Biochemist: The target is an EexN family lipoprotein from Gammaproteobacteria, possibly just one domain of it: MTVRTLTSIAVLVALASASACSNRRIYEASHQNRLQECEKLADSQRQTCKAEYSESYDEYRRRLEAEK

The starting binder is a nanobody: DVQLVESGGGSVQAGGSLRLSCAASGKVLALYAVGWFRQAPGKEREGVAAGRRSSGITYYADSVKGRFTVSLDNAENTVYLQMNSLKPEDTALYYCAARREPSRYVFPEDKYNYWGQGTQVTVSS

Modelled complex:
Amino acid sequence: MTVRTLTSIAVLVALASASACSNRRIYEASHQNRLQECEKLADSQRQTCKAEYSESYDEYRRRLEAEK
Amino acid sequence: DVQLVESGGGSVQAGGSLRLSCAASGKVLALYAVGWFRQAPGKEREGVAAGRRSSGITYYADSVKGRFTVSLDNAENTVYLQMNSLKPEDTALYYCAARREPSRYVFPEDKYNYWGQGTQVTVSS
Repeated sequence: MTVRTLTSIAVLVALASASACSNRRIYEASHQNRLQECEKLADSQRQTCKAEYSESYDEYRRRLEAEK
Repeated sequence: DVQLVESGGGSVQAGGSLRLSCAASGKVLALYAVGWFRQAPGKEREGVAAGRRSSGITYYADSVKGRFTVSLDNAENTVYLQMNSLKPEDTALYYCAARREPSRYVFPEDKYNYWGQGTQVTVSS
């Protein structure tokens, strides 16, 4: 086992841990982008659009976990 | 993996009321929204009303606001559409549909993945 091989294993473990944190961050960033897109809509559509992206990551995870 | 079955359609005079039911079965707990579409002969299918399963937030087409009410009974996995003050232009085949994800628009047909067979509503003048 070389130093590069041990470093690669540690990076893979760190990436797996970061992937769990990244799922929340990706979800939240996507929803923020969608909410910004909602602001570009006409007044009559804007509030409905915002409501569609009001589910928090924790609520989303609970919904998916309830199906398991 | 989700089945939707509509019921409650029928014939009624203008000004009357009907209540449609949509029974959902299968993997229903992950559904995001359930709603109603309708298609009149010779017309494109259009969104009517929808409800968010978890939050209870509801959406309505402008043509039905104040006359129709969507409600959800999560304990029975059933969605209702109460239709009041019916008009001949409400005559259509009414479909229940469900989706698992939010959408920029609440009635985009391509985001609704599960559909019932439809129930006919006929409103005579």

Where do they meet?

Structural biologist: On a largely helical surface. The nanobody's CDR1 lies against the target's Arg63, Ala66 and Glu67, while CDR2 and CDR3 converge around the target's Glu52. Numbering is sequential along each chain, with no antibody scheme. The structures and binding effects here all come from a prediction model, so they are presumably sensible estimates, but none is a measurement.

Biochemist: With that design as the baseline, what about phenylalanine in place of the binder's Tyr105? This CDR3 tyrosine just grazes the target's Leu41 and Gln45.

Structural biologist: The candidate ranks about the same, so the baseline stays. Phe105 only brushes Gln45, and the missing hydroxyl seems to have contributed little.

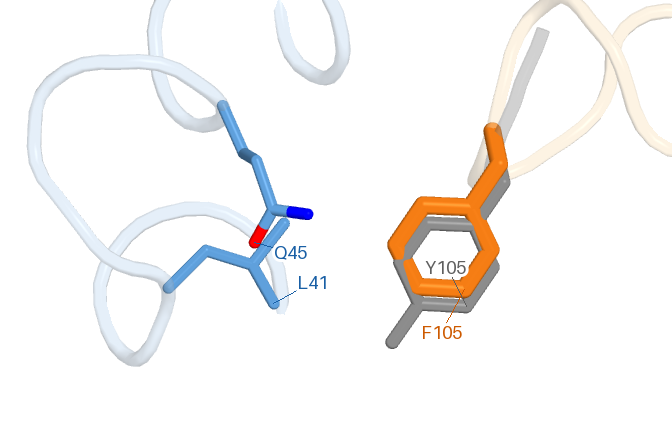
Phenylalanine in place of Tyr105 near Leu41 and Gln45, with the old side chain gray, the new one orange and target residues blue. Only one of the repeated predictions is pictured each time, with dashes for its possible hydrogen bonds; the discussion ignores those that don't recur across predictions.

Biochemist: In CDR1, Leu31 makes slight contact with the target's Arg63. How does arginine in place of Leu31 fare?

Structural biologist: It ranks lower and is dropped. The model finds no reliable binding arrangement, so there are no new contacts to read. A positive charge so close to Arg63 may be unwelcome.

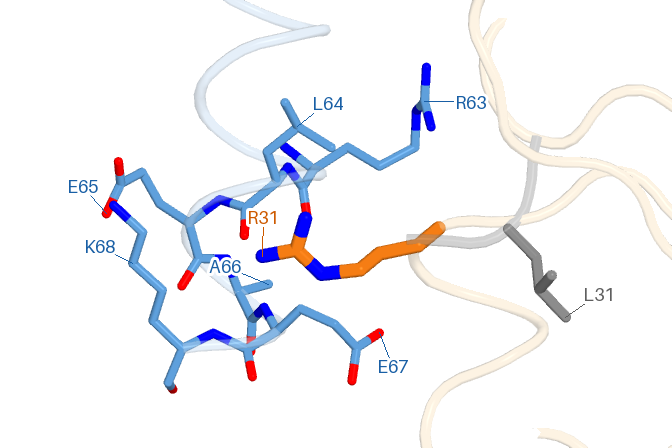
Arginine in place of Leu31, overlaid on the earlier pose beside target residues Arg63 to Lys68.

Biochemist: Its neighbor Tyr32 hydrogen-bonds to the backbone of the target's Glu52 and rests against Glu55 and Arg63. What about phenylalanine in place of Tyr32?

Structural biologist: That ranks higher and becomes the baseline. The hydrogen bond goes, but the ring now packs against Glu52 as well as Glu55 and Arg63. Even charged residues have nonpolar stretches, and a plain ring probably fits them without the cost of burying a hydroxyl.

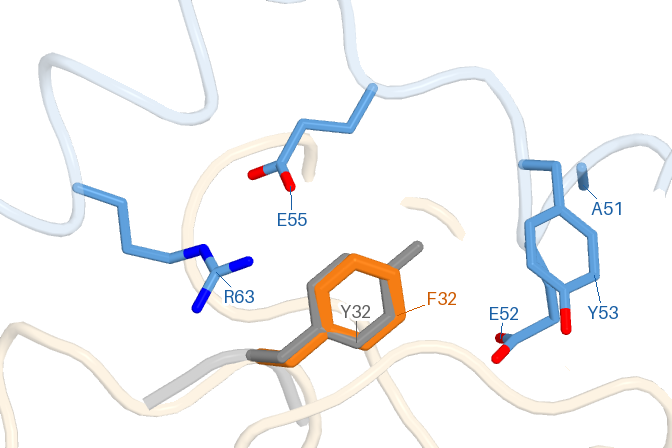
Phenylalanine in place of Tyr32, with the target's Glu52, Glu55 and Arg63.

Biochemist: Now two substitutions in CDR2: asparagine in place of Arg52 and glycine in place of the binder's Ser54. The arginine hydrogen-bonds to the backbone of the target's Ala51, and the serine has no consistent partner.

Structural biologist: The pair ranks far lower, with no dependable pose, and is discarded. Asparagine may be too short to reach Ala51, or glycine may loosen the loop. Their effects can't be separated.

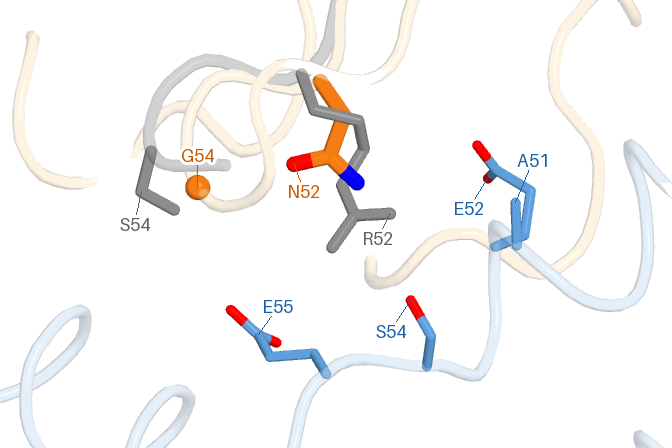
Asparagine in place of Arg52 and glycine in place of Ser54, overlaid on the earlier pose near the target's Ala51, Glu52 and Glu55.

Biochemist: In this baseline, Tyr105 leans on the target's Leu41. What does tryptophan in place of Tyr105 do?

Structural biologist: The ranking hardly moves, and tyrosine stays. Tryptophan leans on the same leucine, so its larger ring apparently finds nothing more to grip.

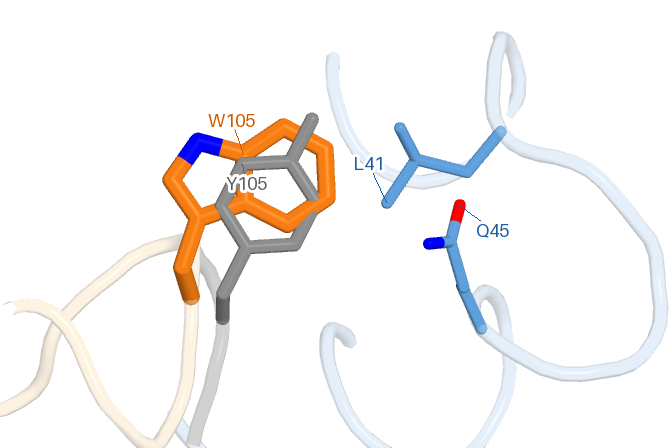
Tryptophan in place of Tyr105, beside the target's Leu41 and Gln45.

Biochemist: Take histidine in place of the binder's Ser54 together with methionine in place of Arg104. The serine has no regular contact. The CDR3 arginine packs against the target's Leu41 and Cys49, with a backbone hydrogen bond to Tyr53.

Structural biologist: This candidate ranks far higher and is the new baseline. His54 reaches the target's Arg63. Met104 keeps the backbone bond and packs against Glu37, Cys49 and Tyr53. In CDR1, Val28 gains a backbone hydrogen bond to the target's Glu67, and Ala30 meets Leu64. Flexible, uncharged methionine plausibly suits its partly hydrophobic patch better than arginine, while histidine adds contact surface, but neither can be credited alone.

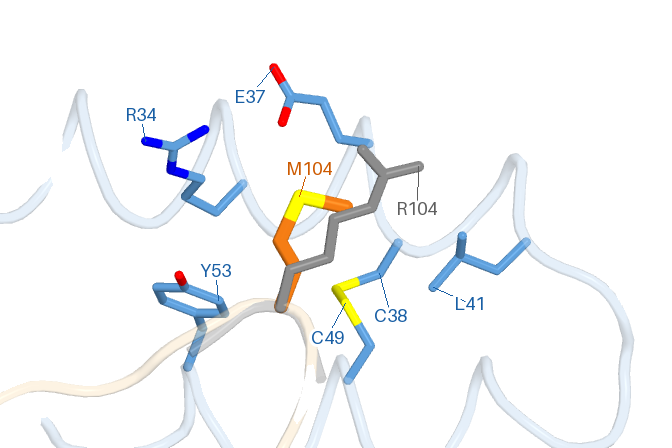
Methionine in place of Arg104, among the target's Arg34, Glu37, Cys38, Leu41, Cys49 and Tyr53.

Biochemist: What about phenylalanine in place of both Val28 and Tyr59? Val28 has that backbone bond to Glu67. Tyr59, in CDR2, touches the target's Thr48 and hydrogen-bonds to Glu52.

Structural biologist: Together they rank far lower, and neither is kept. Phe59 still touches Thr48 but has no hydroxyl to offer Glu52. Phe28 makes no lasting contact, Leu29 loses its hold on Glu67, and Ala30 leaves Leu64. The missing hydroxyl, a disturbed CDR1 or both could be responsible.

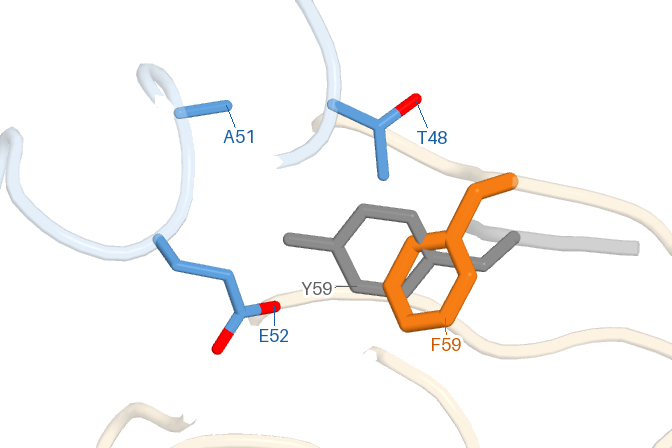
Phenylalanine in place of Tyr59, with the target's Thr48, Ala51 and Glu52.

Biochemist: And phenylalanine in place of Tyr105 on the present baseline, where the tyrosine only skims the target's Leu41?

Structural biologist: There is no real change in rank, so tyrosine remains. Phe105 has no persistent contact. All three aromatic residues perform alike, which suggests a peripheral position.

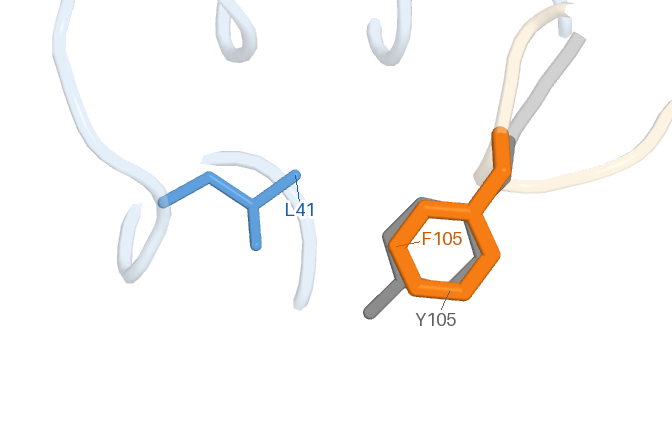
Phenylalanine in place of Tyr105, near the target's Leu41.

Biochemist: Phe32 lies against the target's Glu52, Glu55 and Arg63. How about leucine in place of Phe32?

Structural biologist: Leucine ranks far lower, so phenylalanine stays. Only the Arg63 contact survives, and a new salt bridge from the binder's Arg52 to the target's Glu52 doesn't compensate. Being hydrophobic seems insufficient here: it probably takes a broad, flat ring to span the three residues.

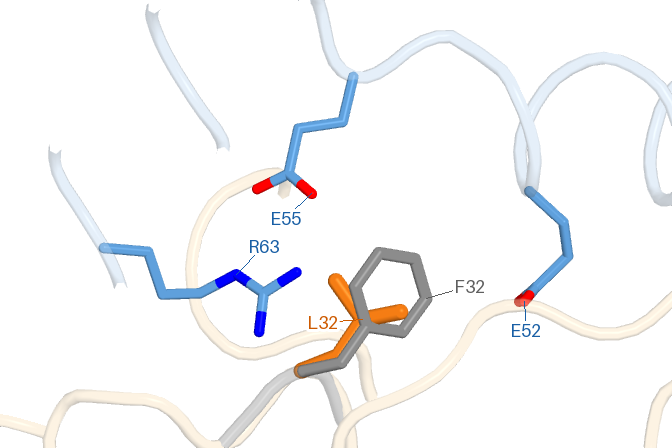
Leucine in place of Phe32, with the target's Glu52, Glu55 and Arg63.

Biochemist: In CDR3, Pro102 sits against the target's Glu52 and Tyr53. What happens with asparagine in place of Pro102?

Structural biologist: The candidate ranks far lower and is set aside. The model can't place it with confidence. Proline offers a nonpolar ring and restrains the backbone, and a polar, more flexible asparagine presumably gives up both benefits.

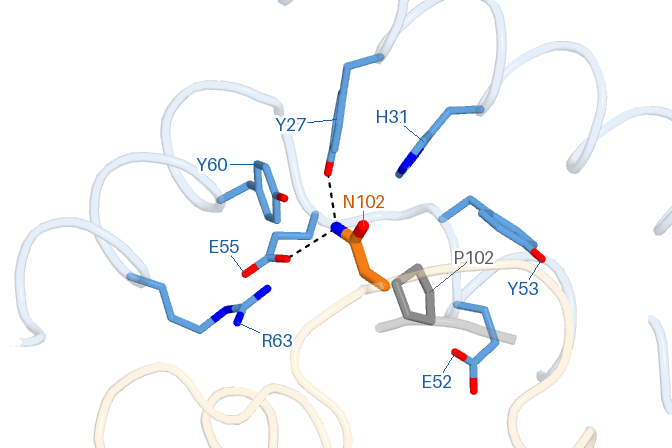
Asparagine in place of Pro102, with target residues including His31, Glu52, Tyr53 and Arg63.

Biochemist: Also in CDR3, consider lysine in place of Arg99 and alanine in place of Val106. The arginine forms a salt bridge with the target's Glu52, and the valine packs against Thr48 and Glu52.

Structural biologist: They rank level with the baseline, which stands. Lys99 preserves the salt bridge, while Ala106 scarcely reaches Thr48. The backbone bonds from Val28 to the target's Glu67 and from Met104 to Tyr53 disappear too. Retaining the positive charge may be what matters, with the lost contacts counting for little.

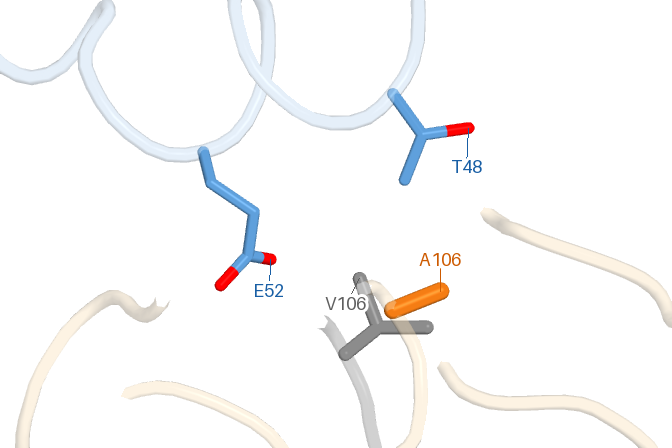
Alanine in place of Val106, near the target's Thr48 and Glu52.

Biochemist: Back in CDR1, Ala30 makes backbone hydrogen bonds to the target's Arg63 and Glu67, and packs against Leu64 and Glu67. What about glutamate in place of Ala30?

Structural biologist: It ranks lower and isn't adopted. The contacts are unchanged, so they don't explain it. One possibility is repulsion between the new carboxylate and Glu67.

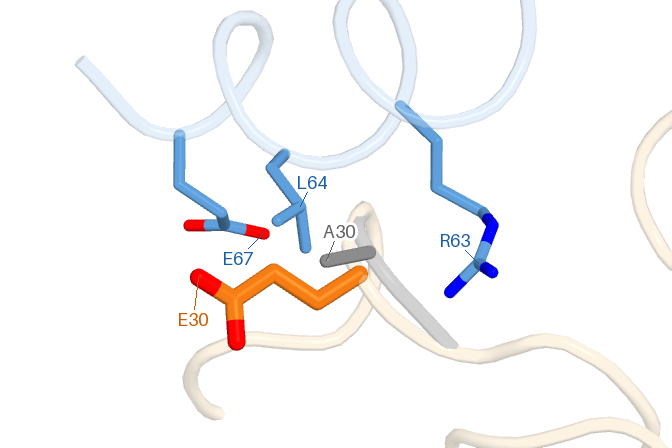
Glutamate in place of Ala30, with the target's Arg63, Leu64 and Glu67.

Biochemist: Lys27 also lies against the target's Glu67. How does asparagine in place of Lys27 compare?

Structural biologist: Lysine stays, because this candidate ranks lower. Asn27 still touches Glu67, but Ala30 loses contact with Leu64. A long, positive side chain may suit this acidic neighbor better, even without a defined salt bridge.

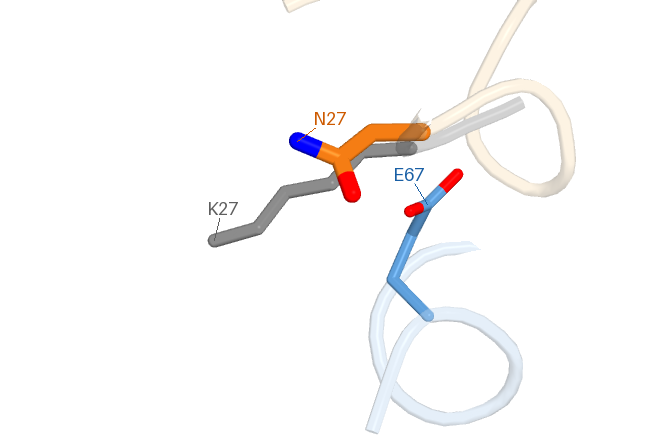
Asparagine in place of Lys27, beside the target's Glu67.

Biochemist: And aspartate in place of Leu29? The leucine packs against the target's Ala66 and Glu67, with a backbone hydrogen bond to the latter.

Structural biologist: That ranks far lower and is rejected. Asp29 touches only Ala66, and Val28 also loses its bond to Glu67. Trading a hydrophobic side chain for a negative one probably pushes this stretch of CDR1 away from the glutamate.

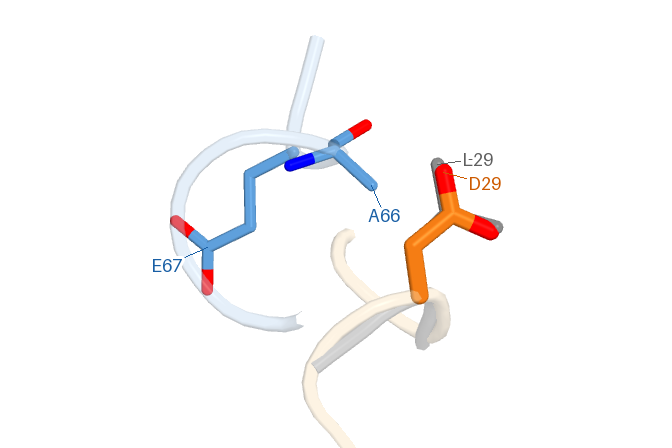
Aspartate in place of Leu29, with the target's Ala66 and Glu67.

Biochemist: What about lysine in place of the binder's Arg52, which hydrogen-bonds to the backbone of the target's Ala51?

Structural biologist: The substitution ranks lower, so arginine is retained. Lysine makes the same bond, but Phe32 loses contact with the target's Glu55. Charge and reach are apparently not enough, and arginine's flat guanidinium group may help seat the neighboring residues.

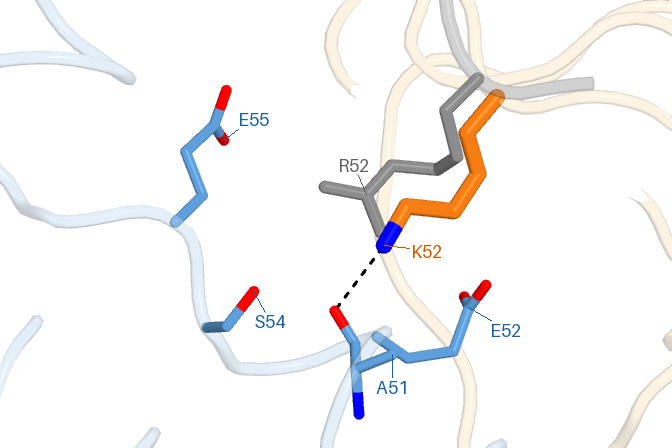
Lysine in place of Arg52, near the target's Ala51, Glu52, Ser54 and Glu55.

Biochemist: Pro108, in CDR3, has no stable contact with the target. What does alanine in place of Pro108 do?

Structural biologist: It ranks higher and takes over as the baseline. Ala108 makes no stable contact either, and Val28 loses its backbone bond to the target's Glu67, so the contacts don't account for the gain. Removing proline's restraint might let CDR3 settle more comfortably.

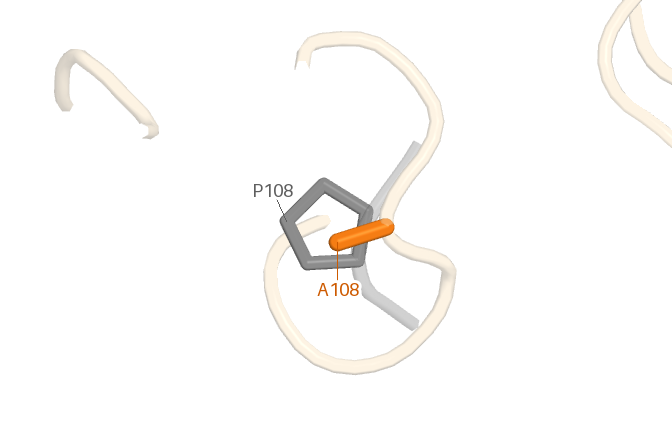
Alanine in place of Pro108, with no target residue close enough to draw.

Biochemist: How about glycine in place of Ser103 with proline in place of Met104? The serine has a backbone hydrogen bond to the target's Glu52. The methionine now packs against Arg34, Glu37, Leu41, Cys49 and Tyr53, and has its backbone bond to Tyr53.

Structural biologist: This pair ranks lower, and the baseline holds. Gly103 makes backbone bonds to both Glu52 and Tyr53, but Pro104 only brushes Cys49 and Tyr53. The binder's Tyr59 and Val106 stop packing against Glu52, and Tyr105 leaves Leu41. Proline lacks methionine's reach and its backbone NH, a likely cause, though glycine may contribute.

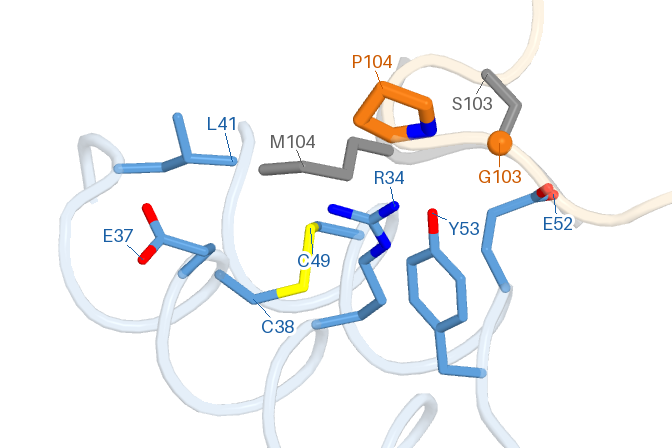
Glycine in place of Ser103 and proline in place of Met104, with target residues including Glu37, Leu41, Cys49, Glu52 and Tyr53.

Biochemist: Which design comes out best overall?

Structural biologist: The one carrying Phe32, His54, Met104 and Ala108. It ranks far higher than the start, and its interface is predicted with confidence. Its sequence is: DVQLVESGGGSVQAGGSLRLSCAASGKVLALFAVGWFRQAPGKEREGVAAGRRHSGITYYADSVKGRFTVSLDNAENTVYLQMNSLKPEDTALYYCAARREPSMYVFAEDKYNYWGQGTQVTVSS

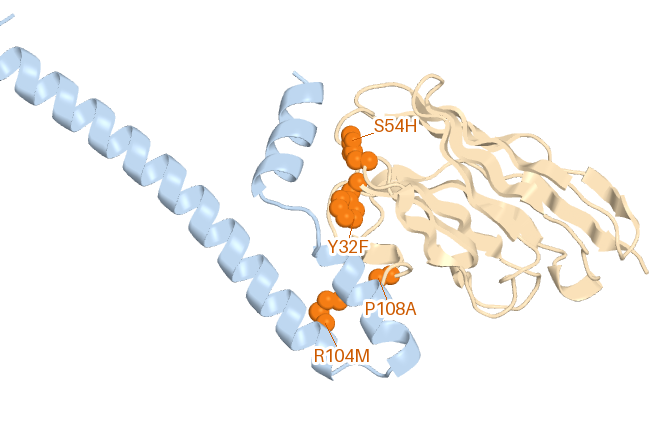
The whole final complex, with the target pale blue, the binder pale orange and side chains that differ from the start as orange spheres.

Biochemist: So what does this target want from a binder?

Structural biologist: The predictions favor surrounding the target's Glu52 with both polar partners and close packing. On the binder, that means a positive charge at 99, Tyr59's hydroxyl, Ser103's backbone, proline at 102 and phenylalanine at 32, with arginine at 52 reaching the neighboring Ala51. They favor methionine at 104, against the target's Cys49 and Tyr53, in combination with histidine at 54, against Arg63. Facing the target's Glu67, CDR1 does best with lysine at 27, hydrophobic leucine at 29 and small alanine at 30.

The binder's position 105 accepts any of the three aromatic residues tried, and alanine is preferred to proline at 108. The main things to avoid are negative charges at 29 and 30, arginine at 31, and giving up the aromatic ring at 32 or the proline at 102.